Q: The target is the peptidase M12A domain of mouse bone morphogenetic protein 1: AATSRPERVWPDGVIPFVIGGNFTGSQRAVFRQAMRHWEKHTCVTFLERTDEDSYIVFTYRPCGCCSYVGRRGGGPQAISIGKNCDKFGIVVHELGHVIGFWHEHTRPDRDRHVSIVRENIQPGQEYNFLKMEVQEVESLGETYDFDSIMHYARNTFSRGIFLDTIVPKYEVNGVKPSIGQRTRLSKGDIAQARKLYKCP

The starting nanobody is: EVQLVESGGGLVQPGGSLTLSCAASGFTLKDFLLAWYRQAPGKKRELVAYIYASGTAEYMKSVKGRFTISRDNAKNSVYLQMNSLRAEDTAVYYCAAIDRDMPLPYWGQGTLVTVSS

Here is the predicted structure of the unmutated complex.
Amino acid sequence: AATSRPERVWPDGVIPFVIGGNFTGSQRAVFRQAMRHWEKHTCVTFLERTDEDSYIVFTYRPCGCCSYVGRRGGGPQAISIGKNCDKFGIVVHELGHVIGFWHEHTRPDRDRHVSIVRENIQPGQEYNFLKMEVQEVESLGETYDFDSIMHYARNTFSRGIFLDTIVPKYEVNGVKPSIGQRTRLSKGDIAQARKLYKCP
Amino acid sequence: EVQLVESGGGLVQPGGSLTLSCAASGFTLKDFLLAWYRQAPGKKRELVAYIYASGTAEYMKSVKGRFTISRDNAKNSVYLQMNSLRAEDTAVYYCAAIDRDMPLPYWGQGTLVTVSS
């Protein structure tokens, strides 16, 4: 779900970056591959920072992966990469936050597409499943995307590995959709990013 | 130092009312989604009500119509008005301030509400 706040959109689609010092060469290569994946499919460009005031910093944190959604402005902002979230598809997901996307299951219209199984959510983690308000997101005319790199998996924050927290409500092309893929950008992800940044 | 501090808990008879308050210090609540949770003895912590920065409030089924969440940005506080209290409302009540750009919400330490005759 794209941010509705124009100040969170990176000017001209250019995102200056720095890779912090606490990463291996293999990890640095994964970060560059993830940035190239976004560049291949959109007009967003990642540029090695020189003197720009606003930029992202790939930062090691033990708490897992998290990122400010869109451009913070007025200084550096972390894209936090932990030990277990340095895989290509997860970095592509985190760059999606940097570009300006919220999780897909938090869309204001999500209740028409998925059911949240509240009793299966780990105690204290329910806030991750709250919807965003209509004025916080811009759909850009794109429908709910089960295949989005920004969508949670069926058991994300579940209290048991066989207990679903999110269940799709209907079949697409005769098949219940899979959710939570972290392989590549979906068609919907690409379309939303191109619209958000007004790509030619 | 960042803190959320709940107050207003206590002993009340069934059918009674209480107002819980939660005040923030060290940060400003105005752009946060604010929530009340509760944890009854021997049970899991559960969401009760939440209020968006816009002022739009939402309630879990068990409390809808009886509880009202509100915010006062000038006082850097969130409130829970609890009416028509029942024994099953007995719990430690926690406030939370949620910013989706942050990895974890801020949590208070809790205030005990006991509904008993």

A: All structures and changes in binding described here are predictions, not measurements.

Q: With each chain numbered sequentially, what happens when the binder's CDR3 takes Met102 to Ile and Pro105 to Ala?

A: Predicted affinity falls, so the starting design stays. Met102 has no steady partner, and Ile only grazes the target's Cys66 and Ser67. Ala105 rests against target Tyr127, as Pro does. Nearby, binder Arg100 trades its packing against target Trp102 and Met132 for Leu130. That shift may contribute, but neither edit can be blamed alone.

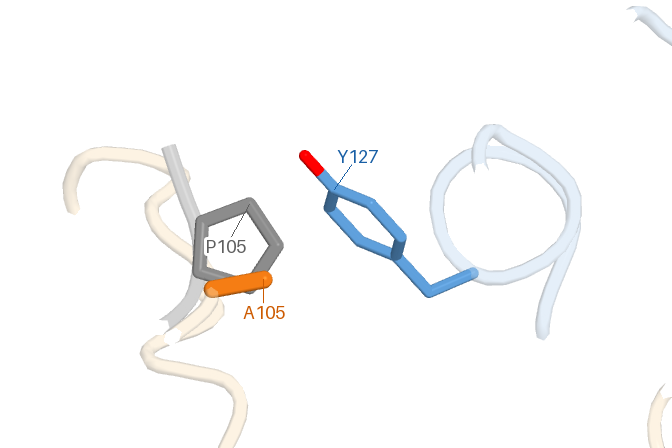
Pro105 to Ala beside target Tyr127, with the old side chain gray, the new one orange and the target blue. Throughout, dashed lines are the polar contacts of just the one model drawn; the text goes by what most predictions agree on, which may be fewer bonds.

Q: What about Leu33 to Tyr in CDR1 with Tyr52 to Trp in CDR2?

A: The modelled interface deteriorates sharply, and both edits are dropped. Originally, Leu33 lies against target Leu130, while Tyr52 hydrogen-bonds to the backbone of target Lys131 and leans on Glu133. Larger rings might crowd this patch, but the edited binder cannot be placed reliably, so its contacts are unknown.

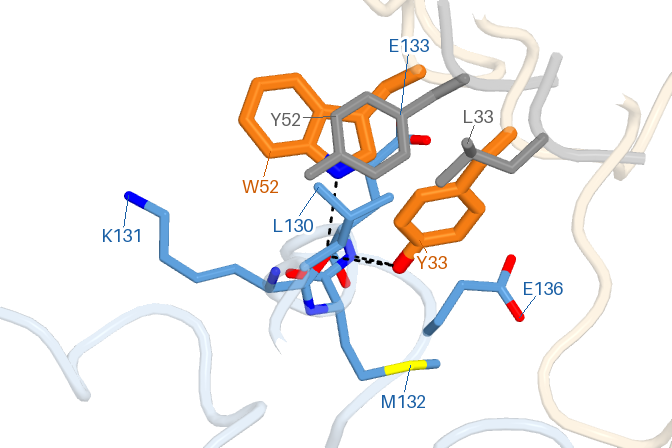
Leu33 to Tyr and Tyr52 to Trp, with target Leu130, Lys131 and Glu133.

Q: And Pro105 to Gln alone?

A: It is expected to reduce affinity and is not kept. Gln stays against target Tyr127 and adds a hydrogen bond to it. However, binder Arg100 loses target Trp102, and binder Asp101 leaves target Tyr68 while gaining a salt bridge to Arg5. The new bonds apparently fail to offset the changes along the loop.

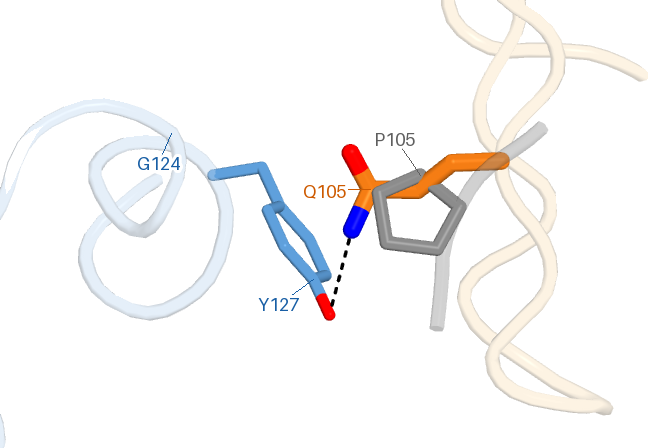
Pro105 to Gln, with target Gly124 and Tyr127.

Q: What does Asp101 to Ala do in CDR3?

A: Predicted affinity rises, making this the best design so far. Asp forms a salt bridge with target Arg8, touches Tyr68 and hydrogen-bonds to the Val69 backbone. Ala gives up the salt bridge but nestles against target Tyr68 and Trp102, with its own backbone bonded to Val69. Stripping water from a charged group is costly, so a methyl may suit these aromatic neighbours better.

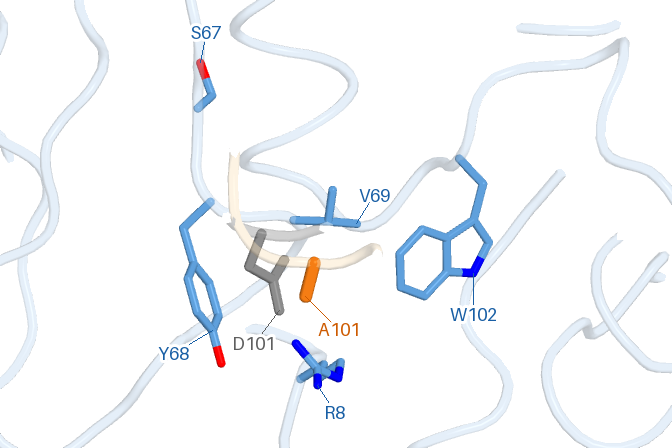
Asp101 to Ala, with target Arg8, Tyr68, Val69 and Trp102.

Q: With Ala101 in place, how do Glu58 to Asp in CDR2 and Met102 to Ile fare?

A: Predicted affinity is about the same, and neither is adopted. Neither acid at position 58 holds a lasting contact with the target, and Ile102 lies against target Tyr68 just as Met now does.

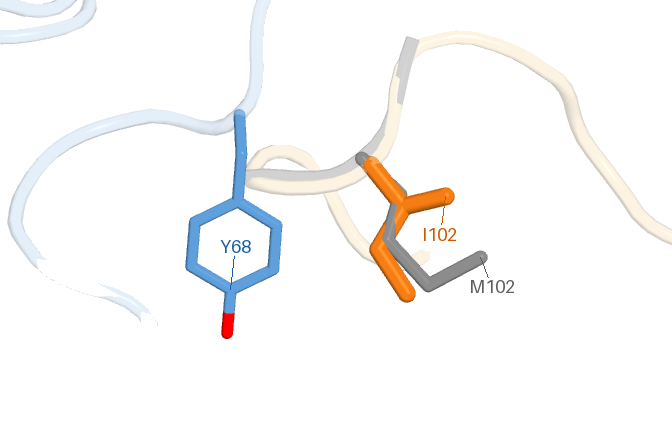
Met102 to Ile beside target Tyr68.

Q: What about Thr56 to Arg in CDR2 with Pro105 to Ala?

A: The modelled interface improves, and both edits are carried forward. Thr56 only brushes target Glu133, whereas the longer, positively charged Arg forms a salt bridge with it. Ala105 keeps the contact with target Tyr127, and the binder's framework Trp107 now meets target Gly124. The salt bridge is a plausible cause, though this design does not separate the edits.

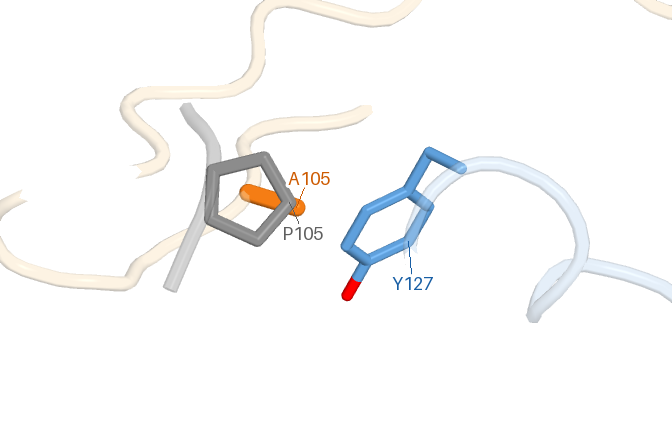
Pro105 to Ala beside target Tyr127.

Q: What follows from Ala53 to Thr in CDR2 and Pro103 to Asn in CDR3?

A: Together they are expected to enhance affinity, and both join the best design so far. Ala53 has no steady partner, while Thr lightly touches target Glu133. Pro103 sits against target Cys66, whereas Asn hydrogen-bonds to target Asn128, which proline's ring cannot do. Binder Met102 also gains target Ser67. The new bond may help, but the credit belongs to the pair.

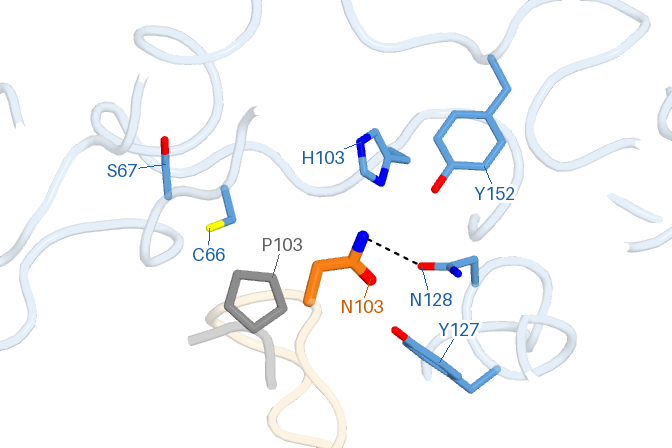
Pro103 to Asn, with target Cys66, Ser67 and Asn128.

Q: Suppose the binder takes Ala101 to Asp and Asn103 to Pro, restoring both starting residues?

A: Predicted affinity falls steeply, so Ala101 and Asn103 stay. Asp forms salt bridges with target Arg5 and Arg8 but loses the Tyr68 packing and the Val69 backbone bond. Pro gives up target Asn128 and only skims Tyr127. The binder's framework Tyr37 also loses its hydrogen bond to target Glu126, and Leu47 its packing there, suggesting that the binder sits differently.

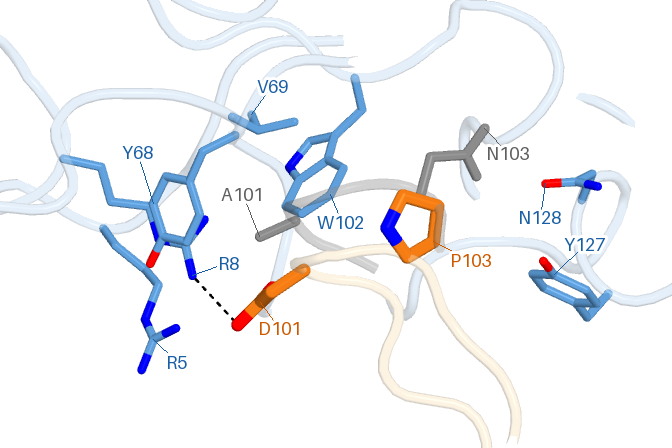
Ala101 to Asp and Asn103 to Pro, with target Arg5, Arg8, Tyr68 and Asn128.

Q: And Arg56 to Lys with Ala101 to Asp?

A: This pair is expected to reduce affinity greatly and is set aside. Lys keeps the positive charge, yet hardly reaches target Glu133 and makes no salt bridge. Asp101 pairs with target Arg8 and retains Tyr68, but the Val69 backbone bond disappears. Either loss could matter.

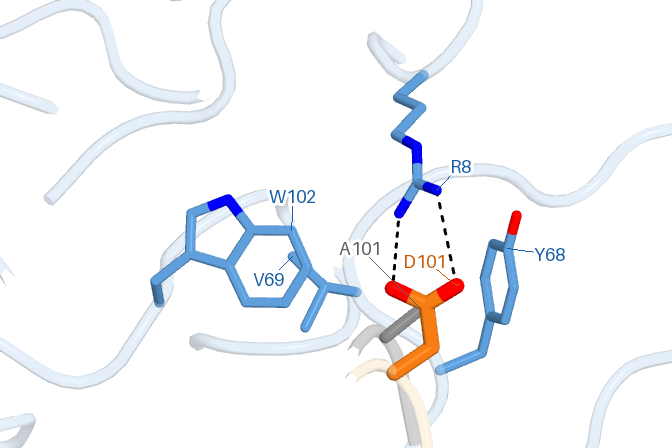
Ala101 to Asp, with target Arg8, Tyr68 and Val69.

Q: How does CDR2 respond to Tyr50 to Arg and Tyr52 to His?

A: The modelled interface deteriorates severely, so both tyrosines remain. Arg50 still lies against target Leu130. His52 hydrogen-bonds to target Glu133 but lacks tyrosine's bond to the Lys131 backbone, perhaps because it is shorter. Packing is lost elsewhere too: binder Leu33, Lys44 and Leu47 part from target Leu130, Pro123 and Glu126, respectively.

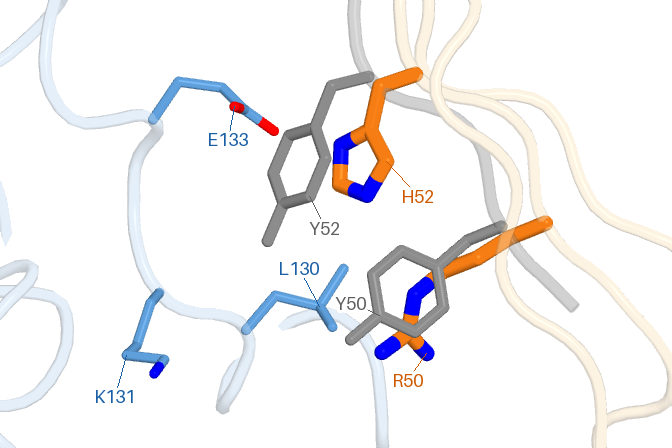
Tyr50 to Arg and Tyr52 to His, with target Leu130, Lys131 and Glu133.

Q: What about Arg100 to Trp and Met102 to Gln in CDR3?

A: Predicted affinity falls a long way, and neither is kept. Arg100 hydrogen-bonds to the backbone of target Leu130, and Trp replaces that bond with packing against target Trp102 and Met132. Gln102 holds target Tyr68 but loses Ser67. Added bulk may be a poor substitute for the backbone bond, although the two edits' effects are entangled.

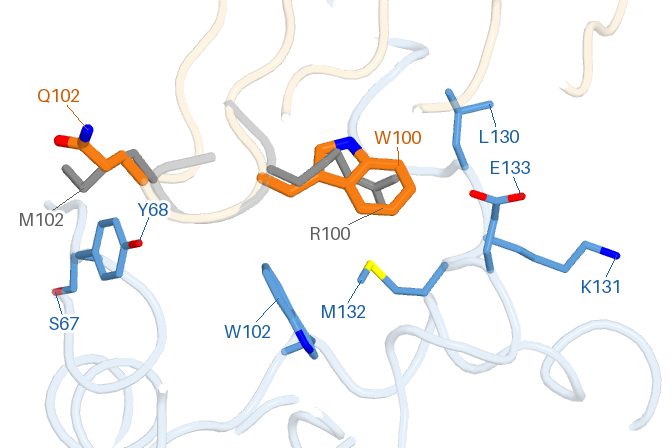
Arg100 to Trp and Met102 to Gln, with target Tyr68, Trp102, Leu130 and Met132.

Q: What comes of Arg56 to His with Met102 to Ile?

A: These edits are expected to reduce affinity, so the best design so far stands. His is shorter than Arg and mostly uncharged, and the salt bridge to target Glu133 gives way to a glancing contact. Ile102 keeps target Tyr68 without Ser67. The missing salt bridge seems the likelier cause.

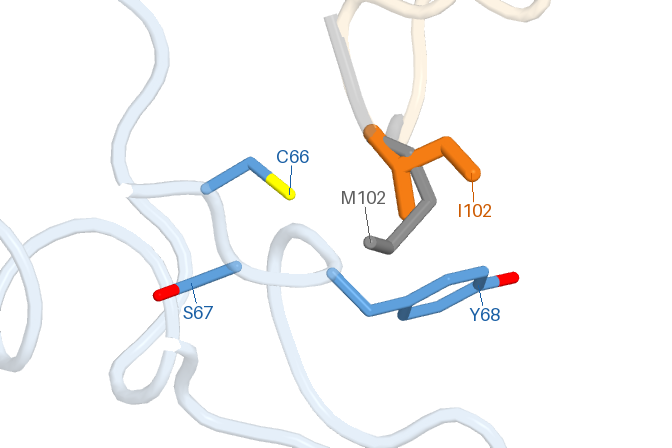
Met102 to Ile, with target Cys66, Ser67 and Tyr68.

Q: And Tyr52 to Glu with Met102 to Ile?

A: There is a large fall in predicted affinity, and the design is discarded. Ile102 preserves methionine's contacts with target Ser67 and Tyr68. Glu52 loses the bond to the target's Lys131 backbone and puts a negative charge beside Glu133, which probably repels it. Binder Tyr37 and Leu47 also lose their hold on target Glu126.

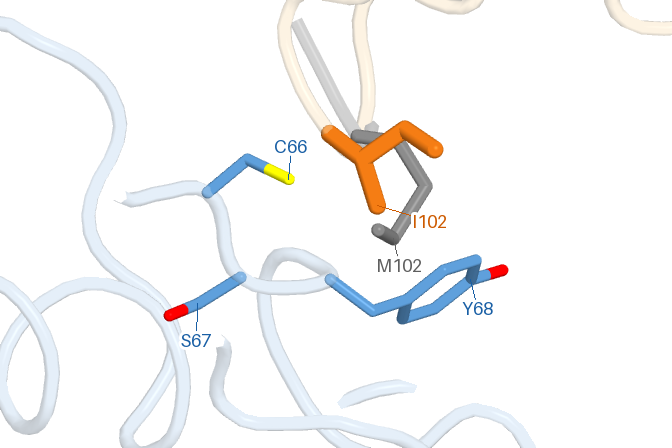
Met102 to Ile near target Cys66, Ser67 and Tyr68.

Q: What if Ala101 to Pro accompanies Met102 to Ile?

A: Predicted affinity holds roughly level, so nothing is carried forward. Pro keeps alanine's contact with target Tyr68 and its backbone bond to Val69, and also touches Arg8 and Trp102. Ile102 retains only target Tyr68. Position 101 seems to accept another compact, nonpolar residue.

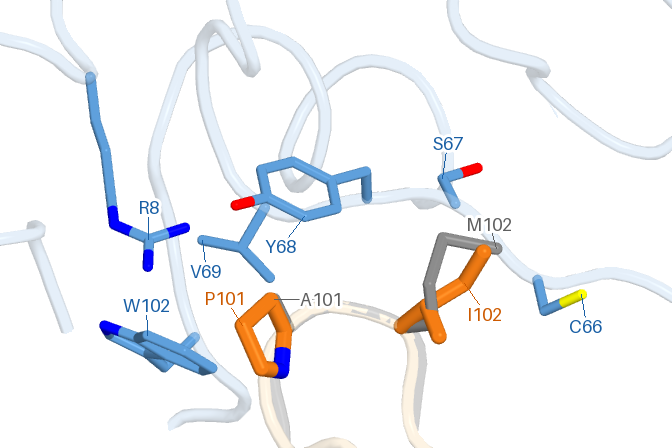
Ala101 to Pro and Met102 to Ile, with target Arg8, Tyr68, Val69 and Trp102.

Q: How about Met102 to Ile with Ala105 to Pro?

A: The modelled interface is about as good as before, and the best design so far is unchanged. Ile102 covers target Ser67 and Tyr68 as Met does, and Pro105 meets target Tyr127 as Ala does. This hints that the earlier gain from Arg56 with Ala105 owes more to the arginine.

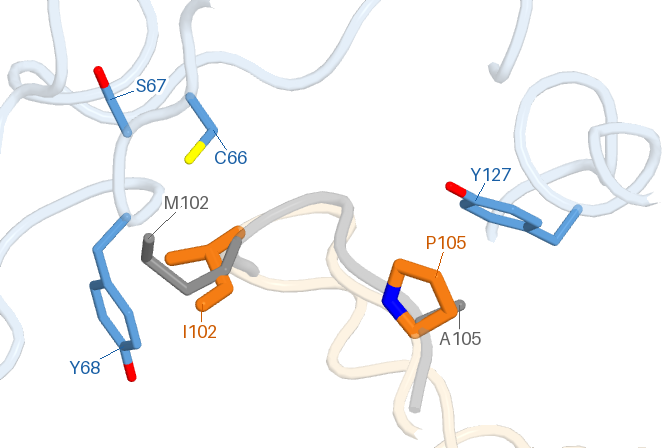
Met102 to Ile and Ala105 to Pro, with target Ser67, Tyr68 and Tyr127.

Q: And Ala101 to Asp with Met102 to Ile?

A: Predicted affinity hardly moves, and neither edit is adopted. Asp keeps target Tyr68 and exchanges the Val69 backbone bond for a salt bridge with Arg8. Ile shifts from target Ser67 and Tyr68 to Cys66, and binder Asn103 gains a hydrogen bond to target Tyr152. Asp101 is therefore not always costly, and the steep falls in designs containing it may depend on the accompanying Pro103 or Lys56.

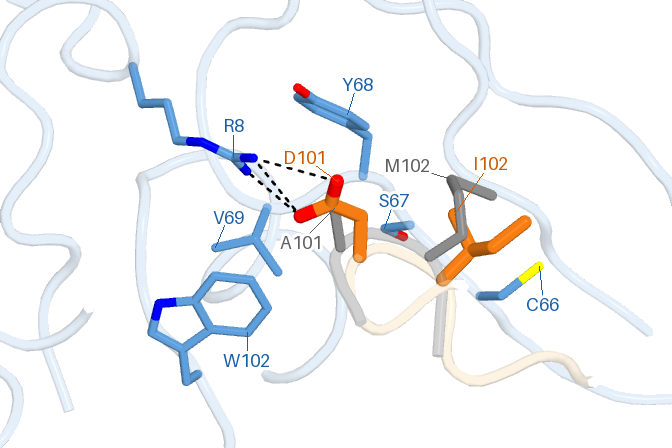
Ala101 to Asp and Met102 to Ile, with target Arg8, Cys66, Tyr68 and Val69.

Q: What does Met102 to Ile do by itself?

A: It leaves predicted affinity essentially unchanged, so Met stays. Ile, similarly hydrophobic, keeps target Tyr68 while losing Ser67. This points to His56 and Glu52 as the damaging edits in their pairings with it. The contacts do not clearly explain why Ile102 with Ala105 sets the starting design back.

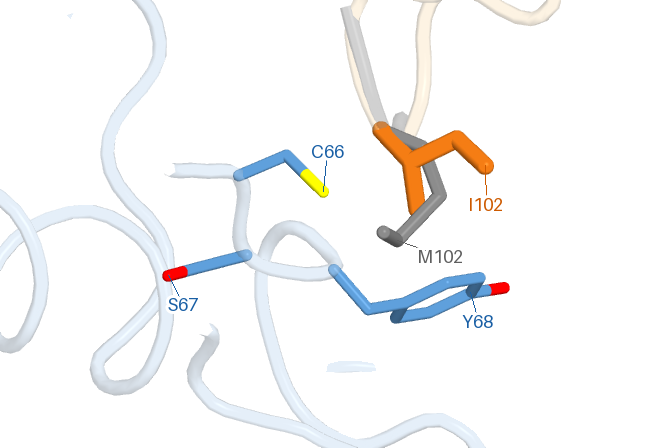
Met102 to Ile alone, with target Cys66, Ser67 and Tyr68.

Q: And Arg100 to Trp by itself?

A: It is expected to reduce affinity drastically, and Arg stays. Arg bonds to the target's Leu130 backbone, but with Trp there is no dependable bound arrangement from which to read new contacts. A rigid ring probably cannot replace that long, flexible hydrogen-bond donor, and this edit could account for the earlier fall alongside Gln102.

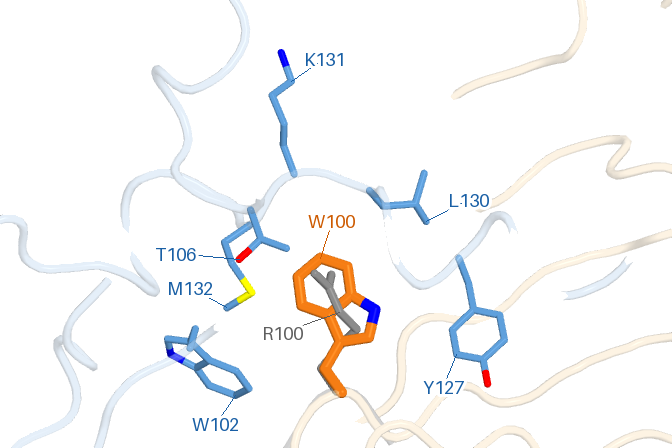
Arg100 to Trp, with target Trp102, Leu130 and Met132.

Q: Which design is best overall?

A: The one combining Ala53 to Thr, Thr56 to Arg, Asp101 to Ala, Pro103 to Asn and Pro105 to Ala: EVQLVESGGGLVQPGGSLTLSCAASGFTLKDFLLAWYRQAPGKKRELVAYIYTSGRAEYMKSVKGRFTISRDNAKNSVYLQMNSLRAEDTAVYYCAAIDRAMNLAYWGQGTLVTVSS

Its predicted affinity is far above that of the starting design, and its interface is modelled with confidence.

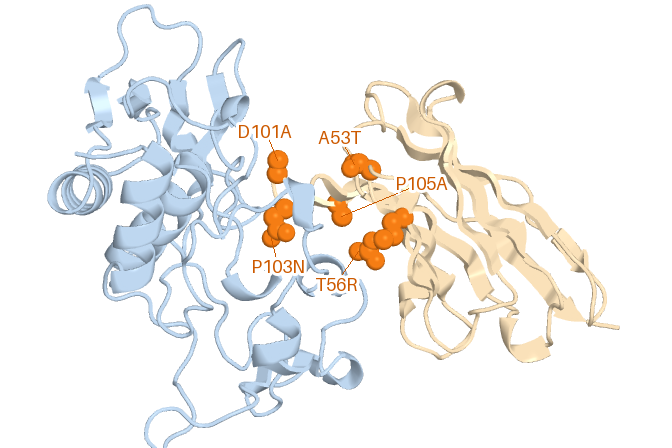
The final complex, with the target pale blue, the binder pale orange and side chains that differ from the start as orange spheres.

Q: What does this target want from a binder?

A: The predictions favor a close fit to the target stretch from Leu130 to Glu133. Binder Leu33 and Tyr50 give Leu130 a hydrophobic surface, Tyr52 and Arg100 reach the target's backbone with hydrogen bonds, and Ser54 and Arg56 offer Glu133 a hydroxyl and a positive charge.

In CDR3, they favor a compact, nonpolar residue at 101 against target Tyr68 and Val69, and Asn103 bonded to target Asn128, though its benefit appears only together with Thr53. Met or Ile serves at 102, and Ala or Pro at 105 beside target Tyr127. The binder's framework takes part too, with Tyr37 and Leu47 on target Glu126.

They disfavor Trp100, Gln105 and an acid at 52. Every design replacing Tyr52 or Arg56 also loses predicted affinity, although each carries a second edit. An added salt bridge or hydrogen bond is no guarantee of a predicted gain here, especially when existing packing or a backbone bond is lost with it.